The binder covered a surface of the VRR-NUC domain-containing protein from Bacillota that ran from a cluster of basic side chains, across a largely nonpolar strand, to the C-terminal helix.

Target sequence: MEYERDVEKYLKERIEAKGGLCWKFTSPGMQGVPDRWCTLYGIQFFVELKRDSGRLSKVQKYQIQQLQHQNVPVFVIWNKEMVDRMMCALRFRREV

Starting minibinder, 73 residues: SISGMSDREKLRFLQRIKRDLERGMERIERRLAESDGDDDEDDELEERFLTLYGFKQVVSMHIEKALEKIARQ

Predicted structure:
């Protein structure tokens, strides 16, 4: 079983090891914003971390949908394997 | 790195990944439409949809980049 704090640490370490940024994201006065704002390989994106056995709240789902409709990438992540899959998807950008 | 692939091979591979993601999203949409109102099942399906959507967003960005590169050749 993986705890959310262990997944969050792994996420940050993987992104930073490749030269990216992984900042805790807050928006005073606005509920349900994603946990992390990130950049890696010239791509800006958010990460929503959830508990392995947990569910996203309705307001969290709403905020993710609003971002995705504005063409802002958002990954929903609940374990280290998904972090690795996200890293692979991001790496697909060729350096030109 | 996807070294060794031509630009067109990379594009075809990305398009296949995108289509697989879209098929998964379509299956989720059908299950939600057929749902008998089980809130836990619906929540899980919606989370899966959002997850697939996020991966598709990034794959789509790579497809656009590949198309631009091919168009310049």
């Amino acid at each position: 079983m993986e705890y959310e704090r262990d997944v969050e640490k792994y996420l940050k370490e993987r992104i930073e090891a490749k030269g990216g940024l992984c900042w805790k994201f807050t928006s005073p006065g606005m509920q349900g914003v994603p946990d992390r704002w990130c950049t890696l390989y010239g791509i800006q994106f958010f990460v929503e971390l959830k508990r392995d056995s947990g569910r996203l709240s309705k307001v969290q789902k709403y905020q993710i949908q609003q971002l995705q409709h504005q063409n802002v990438p958002v990954f929903v992540i609940w374990n280290k394997e998904m972090v690795d899959r996200m890293m692979c998807a991001l790496r697909f950008r060729r350096e030109v | 790195s996807i070294s060794g692939m031509s630009d067109r091979e990379k594009l075809r591979f990305l398009q296949r990944i995108k289509r697989d993601l879209e098929r998964g999203m379509e299956r989720i949409e059908r299950r939600l439409a057929e749902s008998d109102g089980d809130d836990d099942e619906d929540d899980e399906l919606e989370e899966r949809f959002l997850t697939l959507y996020g991966f598709k967003q990034v794959v789509s960005m790579h497809i656009e980049k590949a198309l631009e590169k091919i168009a310049r050749q």

All structures and outcomes were computed rather than measured, with each mutation's effect judged from how a predictive model rated the interface. The binder's second helix supplied most of the starting contacts, while its first helix reached the target near F92. Each design was made from, and compared with, the best sequence so far, called the baseline. Mutations always refer to the binder.

The first design combined K10R, E46L and L50D and was predicted to weaken binding greatly. In the baseline, binder K10 lay against target F92 and R94, binder E46 formed a salt bridge with target K61, and binder L50 rested on target K61, I64 and Q65. The variant could not be placed reliably. Losing the salt bridge and putting a carboxylate beside target I64 were both plausible, but inseparable, causes.

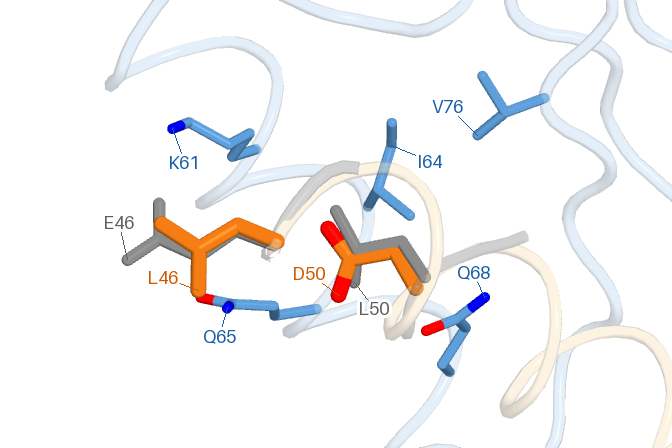
L50D and E46L laid onto the baseline pose near target K61, I64, Q65 and Q68, with old side chains gray, new ones orange and target residues blue. Only one of the repeated predictions is pictured each time, with dashes for its possible hydrogen bonds; the text counts only contacts that most of the models share.

With F13Y, E47A and K69N, predicted affinity was essentially unchanged, and the baseline stayed. Binder Y13 still met target F92, and binder N69 made no steady contact. Binder A47 touched target K50 and W78 but lacked the glutamate's salt bridge to target K50 and hydrogen bond to the target L56 backbone. A new salt bridge between binder D40 and target R55, and removal of a positive charge near target R94, may have compensated.

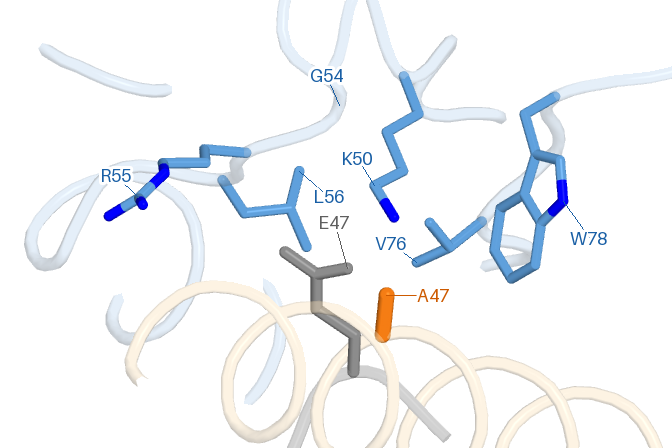
E47A among target K50, R55, L56 and W78.

F55A alone was predicted to diminish binding sharply. The phenylalanine, midway along the second helix, had nestled among target F75, R85, M86 and A89, spanning the strand and the C-terminal helix. With alanine, no dependable binding arrangement emerged, suggesting that the ring anchored the interface by filling a space that a methyl group could not.

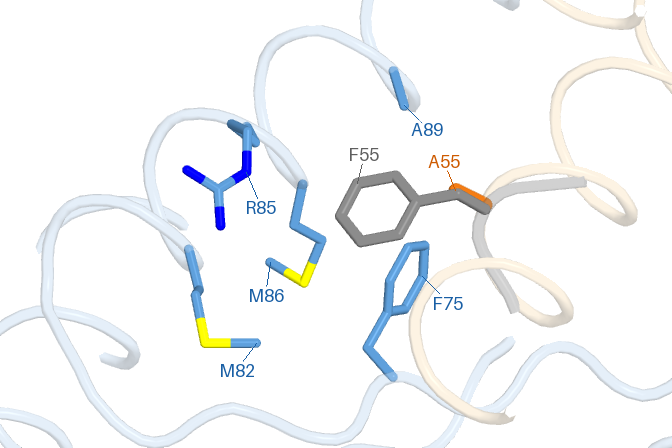
F55A facing target F75, M82, R85, M86 and A89.

Together, F13Y, L14K and G54D decreased predicted affinity steeply, and the binder's placement became uncertain. Binder F13 and L14 had both contacted target F92, while binder G54 had only grazed target Q68, V74 and F75. Since F13Y had appeared in a tolerated combination, the likelier causes were the charges that the other mutations brought against nonpolar surface.

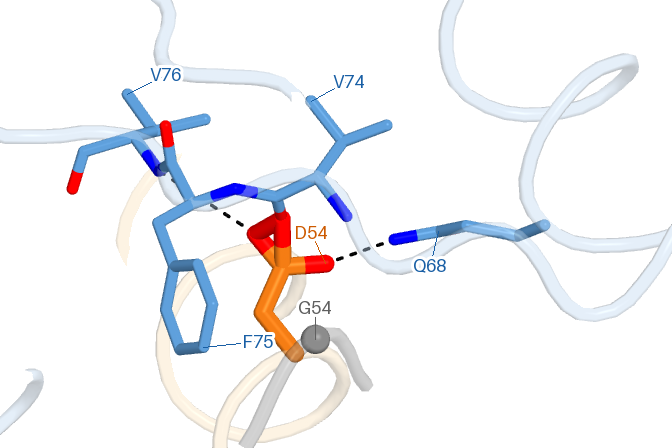
G54D opposite target Q68, V74, F75 and V76.

The design carrying E44F, E47D and F55T was predicted to weaken binding severely. It yielded no trustworthy complex from which to read new contacts. Binder E44 and E47 had formed salt bridges with target R55 and K50, respectively. Given the F55A result, replacing the ring with a small, polar threonine could have been enough, although the other mutations may have contributed.

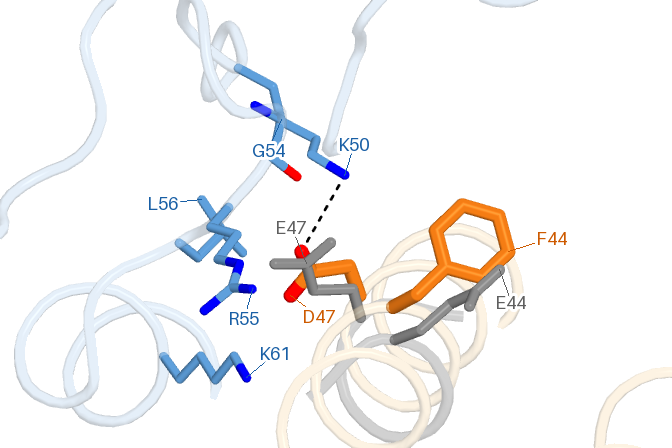
E47D and E44F near target K50, R55, L56 and K61.

Pairing E47D with L50R produced a large decrease in predicted affinity. Binder D47 preserved the bonds to target K50 and L56 and added a salt bridge to target K61. Binder R50 still touched target I64 and gained a hydrogen bond to target Q68, but lost the leucine's packing against target K61 and Q65. The arginine seemed the likelier liability, as it replaced a nonpolar side chain with a positive one beside a basic patch.

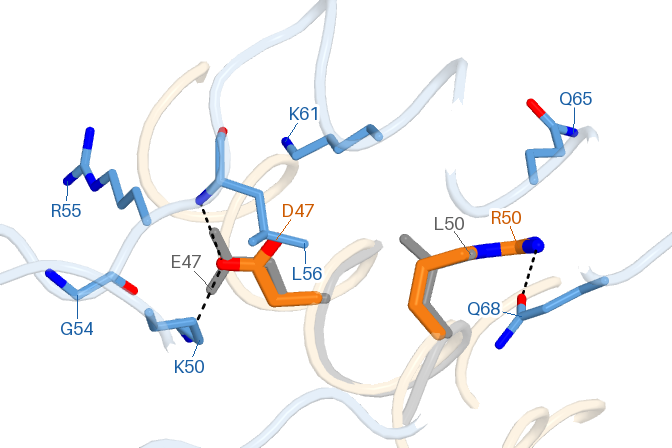
L50R and E47D with target K50, L56, K61, Q65 and Q68.

V58L was predicted to diminish binding. The valine had fitted against target P73, F75, A89 and L90, whereas the leucine traded P73 for target I43 and kept the rest. Binder I2 and K10 also gained contacts with target E95. These contacts did not explain the decline, though the longer side chain may have fitted the site less well.

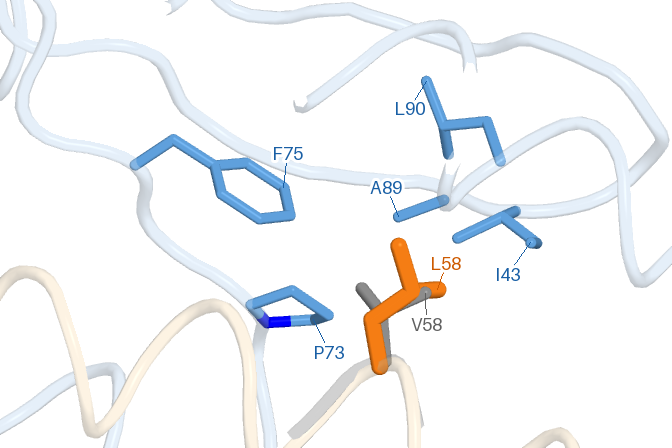
V58L surrounded by target I43, P73, F75, A89 and L90.

For I2V, D43E and E47R, predicted affinity decreased. Binder V2 only brushed target R93. Binder E43 kept the salt bridge to target K61, added another to target R55 and took over the hydrogen bond to the target L56 backbone. Binder R47 reached target W78 and the target G54 backbone, but the salt bridge to target K50 was gone. Because alanine had been tolerated at this position, a positive charge among basic target residues was a more plausible cause than the missing bridge.

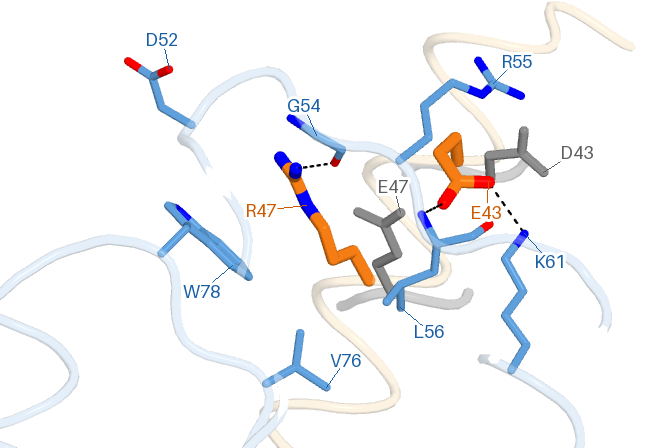
E47R and D43E beside target G54, R55, L56, K61 and W78.

Y53N was predicted to strengthen binding, and this design became the baseline. The tyrosine, on the second helix, had leaned against target Q68. The asparagine kept that contact and added a hydrogen bond to the same residue. Amides can both donate and accept hydrogen bonds, and this pairing apparently outweighed the loss of those from binder Q57 to the backbone of target V72 and V74.

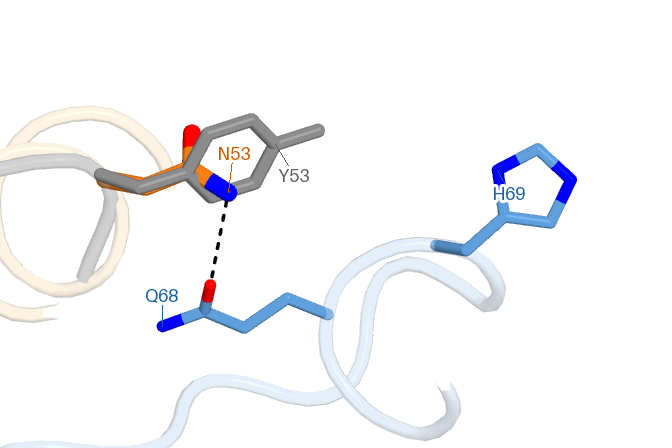
Y53N next to target Q68 and H69.

Adding F55L, Q57M and K65H was predicted to weaken binding substantially. Binder F55 had contacted target F75, M82, R85, M86 and A89, but the leucine retained only F75. Binder M57 lay along target Q68, N71, V72 and P73 without the glutamine's hydrogen bond to the Q68 backbone, and binder H65 newly touched target V96. Lost contact with the target's C-terminal helix was a likely cause, although no mutation was isolated.

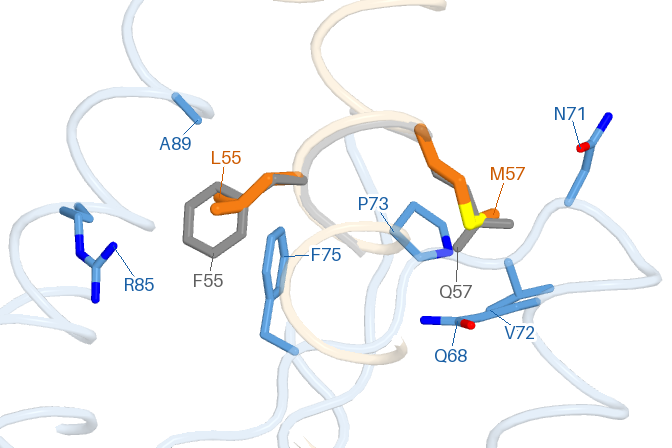
Q57M and F55L with target Q68, N71, P73, F75, R85 and A89.

When F13A, E46Q and F55M were introduced, predicted affinity decreased greatly. Binder A13 scarcely reached target F92, and binder Q46 made a hydrogen bond to target K61 in place of the salt bridge. Binder M55 kept target F75 and R85 but lost target M82, M86 and A89. Any of these could have mattered, but the result again fitted a need for a broad, rigid ring at binder position 55.

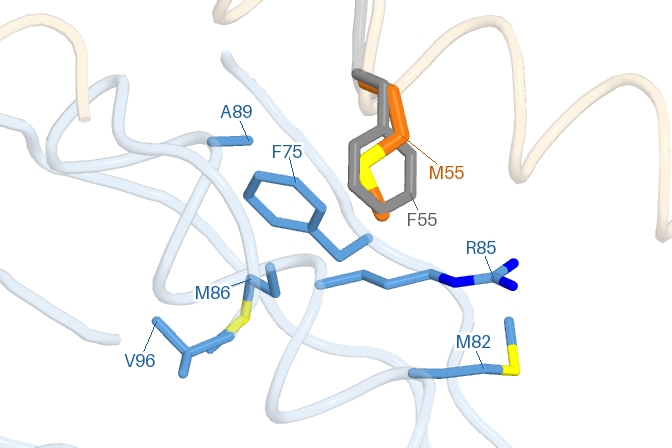
F55M against target F75, M82, R85, M86 and A89.

G54A with V59I was predicted to boost binding, and both were carried forward with Y53N. Where the glycine had only skimmed the strand, the methyl group of binder A54 settled on target V74 and F75. Binder V59 had lacked a steady contact, whereas the longer isoleucine reached target F92. Binder I17 also met F92, and binder T51 gained a hydrogen bond to the target V76 backbone, although some packing against target Q65 and M82 was lost. Better filling of nonpolar gaps, perhaps aided by alanine's preference for helices, could explain the joint gain.

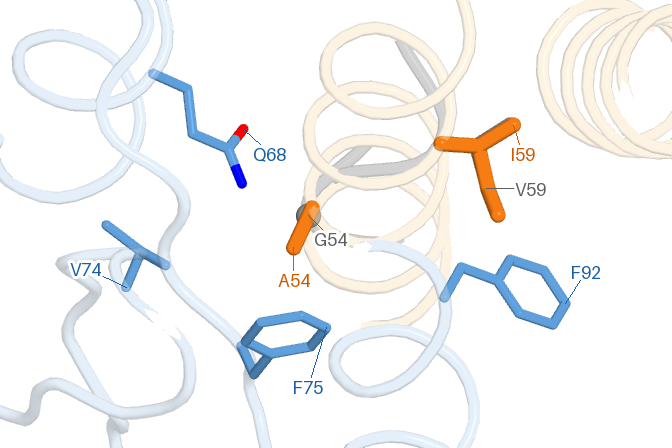
G54A and V59I with target Q68, V74, F75 and F92.

L50F left predicted affinity about level and was not retained. The leucine had touched target K61 and I64, and the phenylalanine extended this to target L56, Q65 and V76 while keeping the backbone hydrogen bond to target Q68. The site appeared to accept a larger nonpolar group, but the wider contact brought no evident benefit.

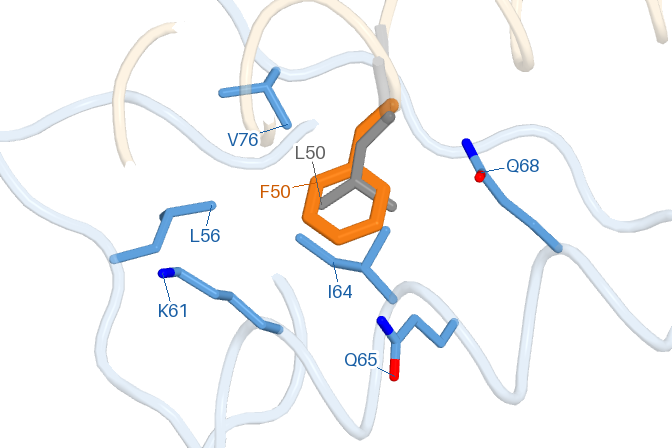
L50F among target L56, K61, I64, Q65, Q68 and V76.

T51N was predicted to have little effect on binding, so the threonine remained. Both residues touched target V76 and hydrogen bonded to its backbone, although the asparagine no longer met target M82 and binder L50 and A54 each lost some packing. Either small polar side chain seemed able to satisfy the edge of the target strand.

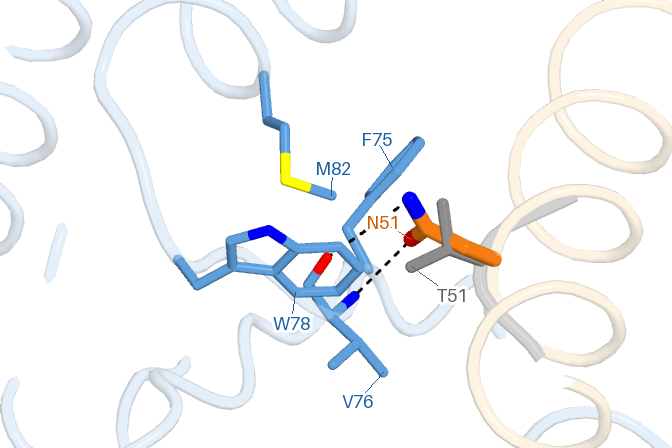
T51N beside target F75, V76, W78 and M82.

L50H was predicted to diminish binding greatly. The histidine kept the contact with target I64, exchanged target K61 for Q65 and added a hydrogen bond to target Q68. These modest shifts did not account for so large an effect. Since phenylalanine had been tolerated, the polarity of the imidazole was a more likely problem than its size.

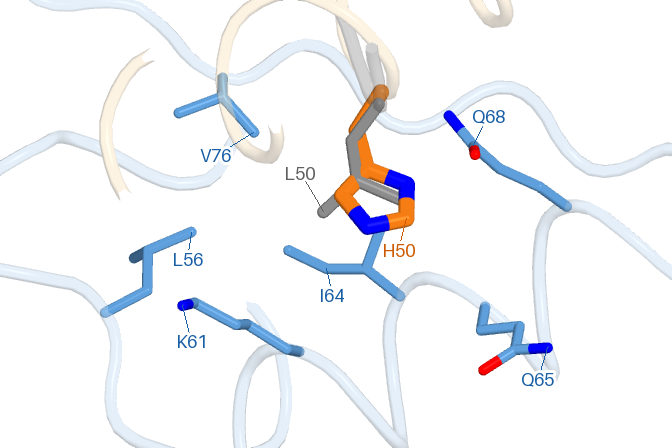
L50H among target L56, K61, I64, Q65, Q68 and V76.

With D43H, H62I and A66V, predicted affinity increased, and all three entered the baseline. Binder H43 replaced the salt bridge to target K61 with hydrogen bonds to target R55 and K61. Binder I62 gave up the histidine's hydrogen bonds to the backbone of target A89 and R93, stayed against target F92 and R93, and added target I43 and V96. Binder V66 also reached V96, where the alanine had made no steady contact, and the binder's N-terminal loop engaged target E95. A broader nonpolar patch at the target's C-terminal end may have outweighed binder V58's lost contact with target A89 and L90, but no single mutation could be credited.

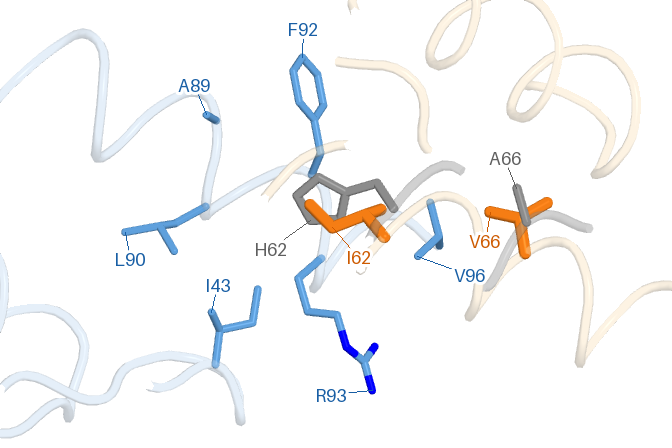
H62I and A66V near target I43, A89, F92, R93 and V96.

S1A and E46D made no appreciable difference to predicted affinity and were not kept. Binder A1 lost the serine's hydrogen bond to target E95, while binder D46 preserved the salt bridge to target K61. The terminal hydrogen bond appeared dispensable, and the shorter acid seemed sufficient to reach the flexible lysine.

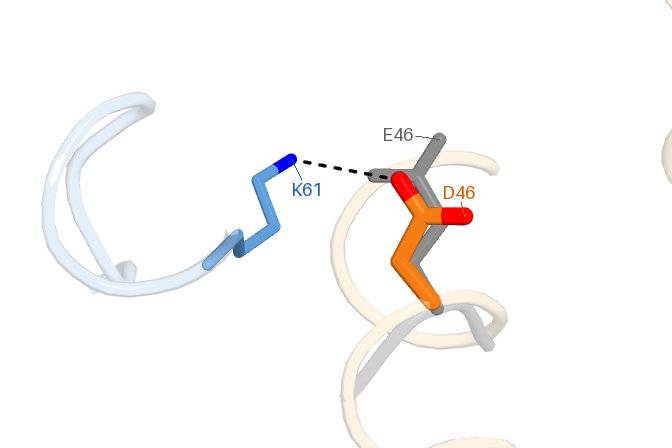
E46D beside target K61.

The best design overall carried Y53N, G54A, V59I, D43H, H62I and A66V, and its predicted affinity was far higher than that of the starting binder. Its interface was modelled with confidence.

Final sequence: SISGMSDREKLRFLQRIKRDLERGMERIERRLAESDGDDDEDHELEERFLTLNAFKQVISMIIEKVLEKIARQ

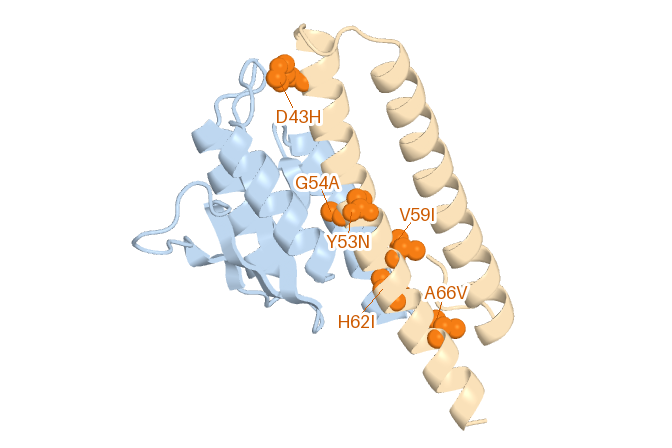
The whole final complex, with the target pale blue, the binder pale orange and side chains that differ from the start as orange spheres.

The predictions favored a binder helix with a closely fitted nonpolar face. Its center was binder F55, set against target F75, R85, M86 and A89, with leucine or phenylalanine at binder position 50 beside target I64, and valine rather than leucine at binder position 58. In combinations, they also favored binder A54 against the target strand and the branched nonpolar binder residues I59, I62 and V66 around target F92 and V96. Small polar side chains suited sites with a hydrogen bond partner: asparagine at binder position 53 for target Q68, and threonine or asparagine at binder position 51 for the target V76 backbone. Facing target K50, R55 and K61, binder positions 43, 46 and 47 suited a mix of acidic and neutral residues, and not every salt bridge was needed. The predictions argued most clearly against removing the ring at binder position 55 or placing a polar or charged residue at 50. With less certainty, because the mutations came in groups, they also disfavored charges at binder positions 14 and 54 and a positive charge at 47.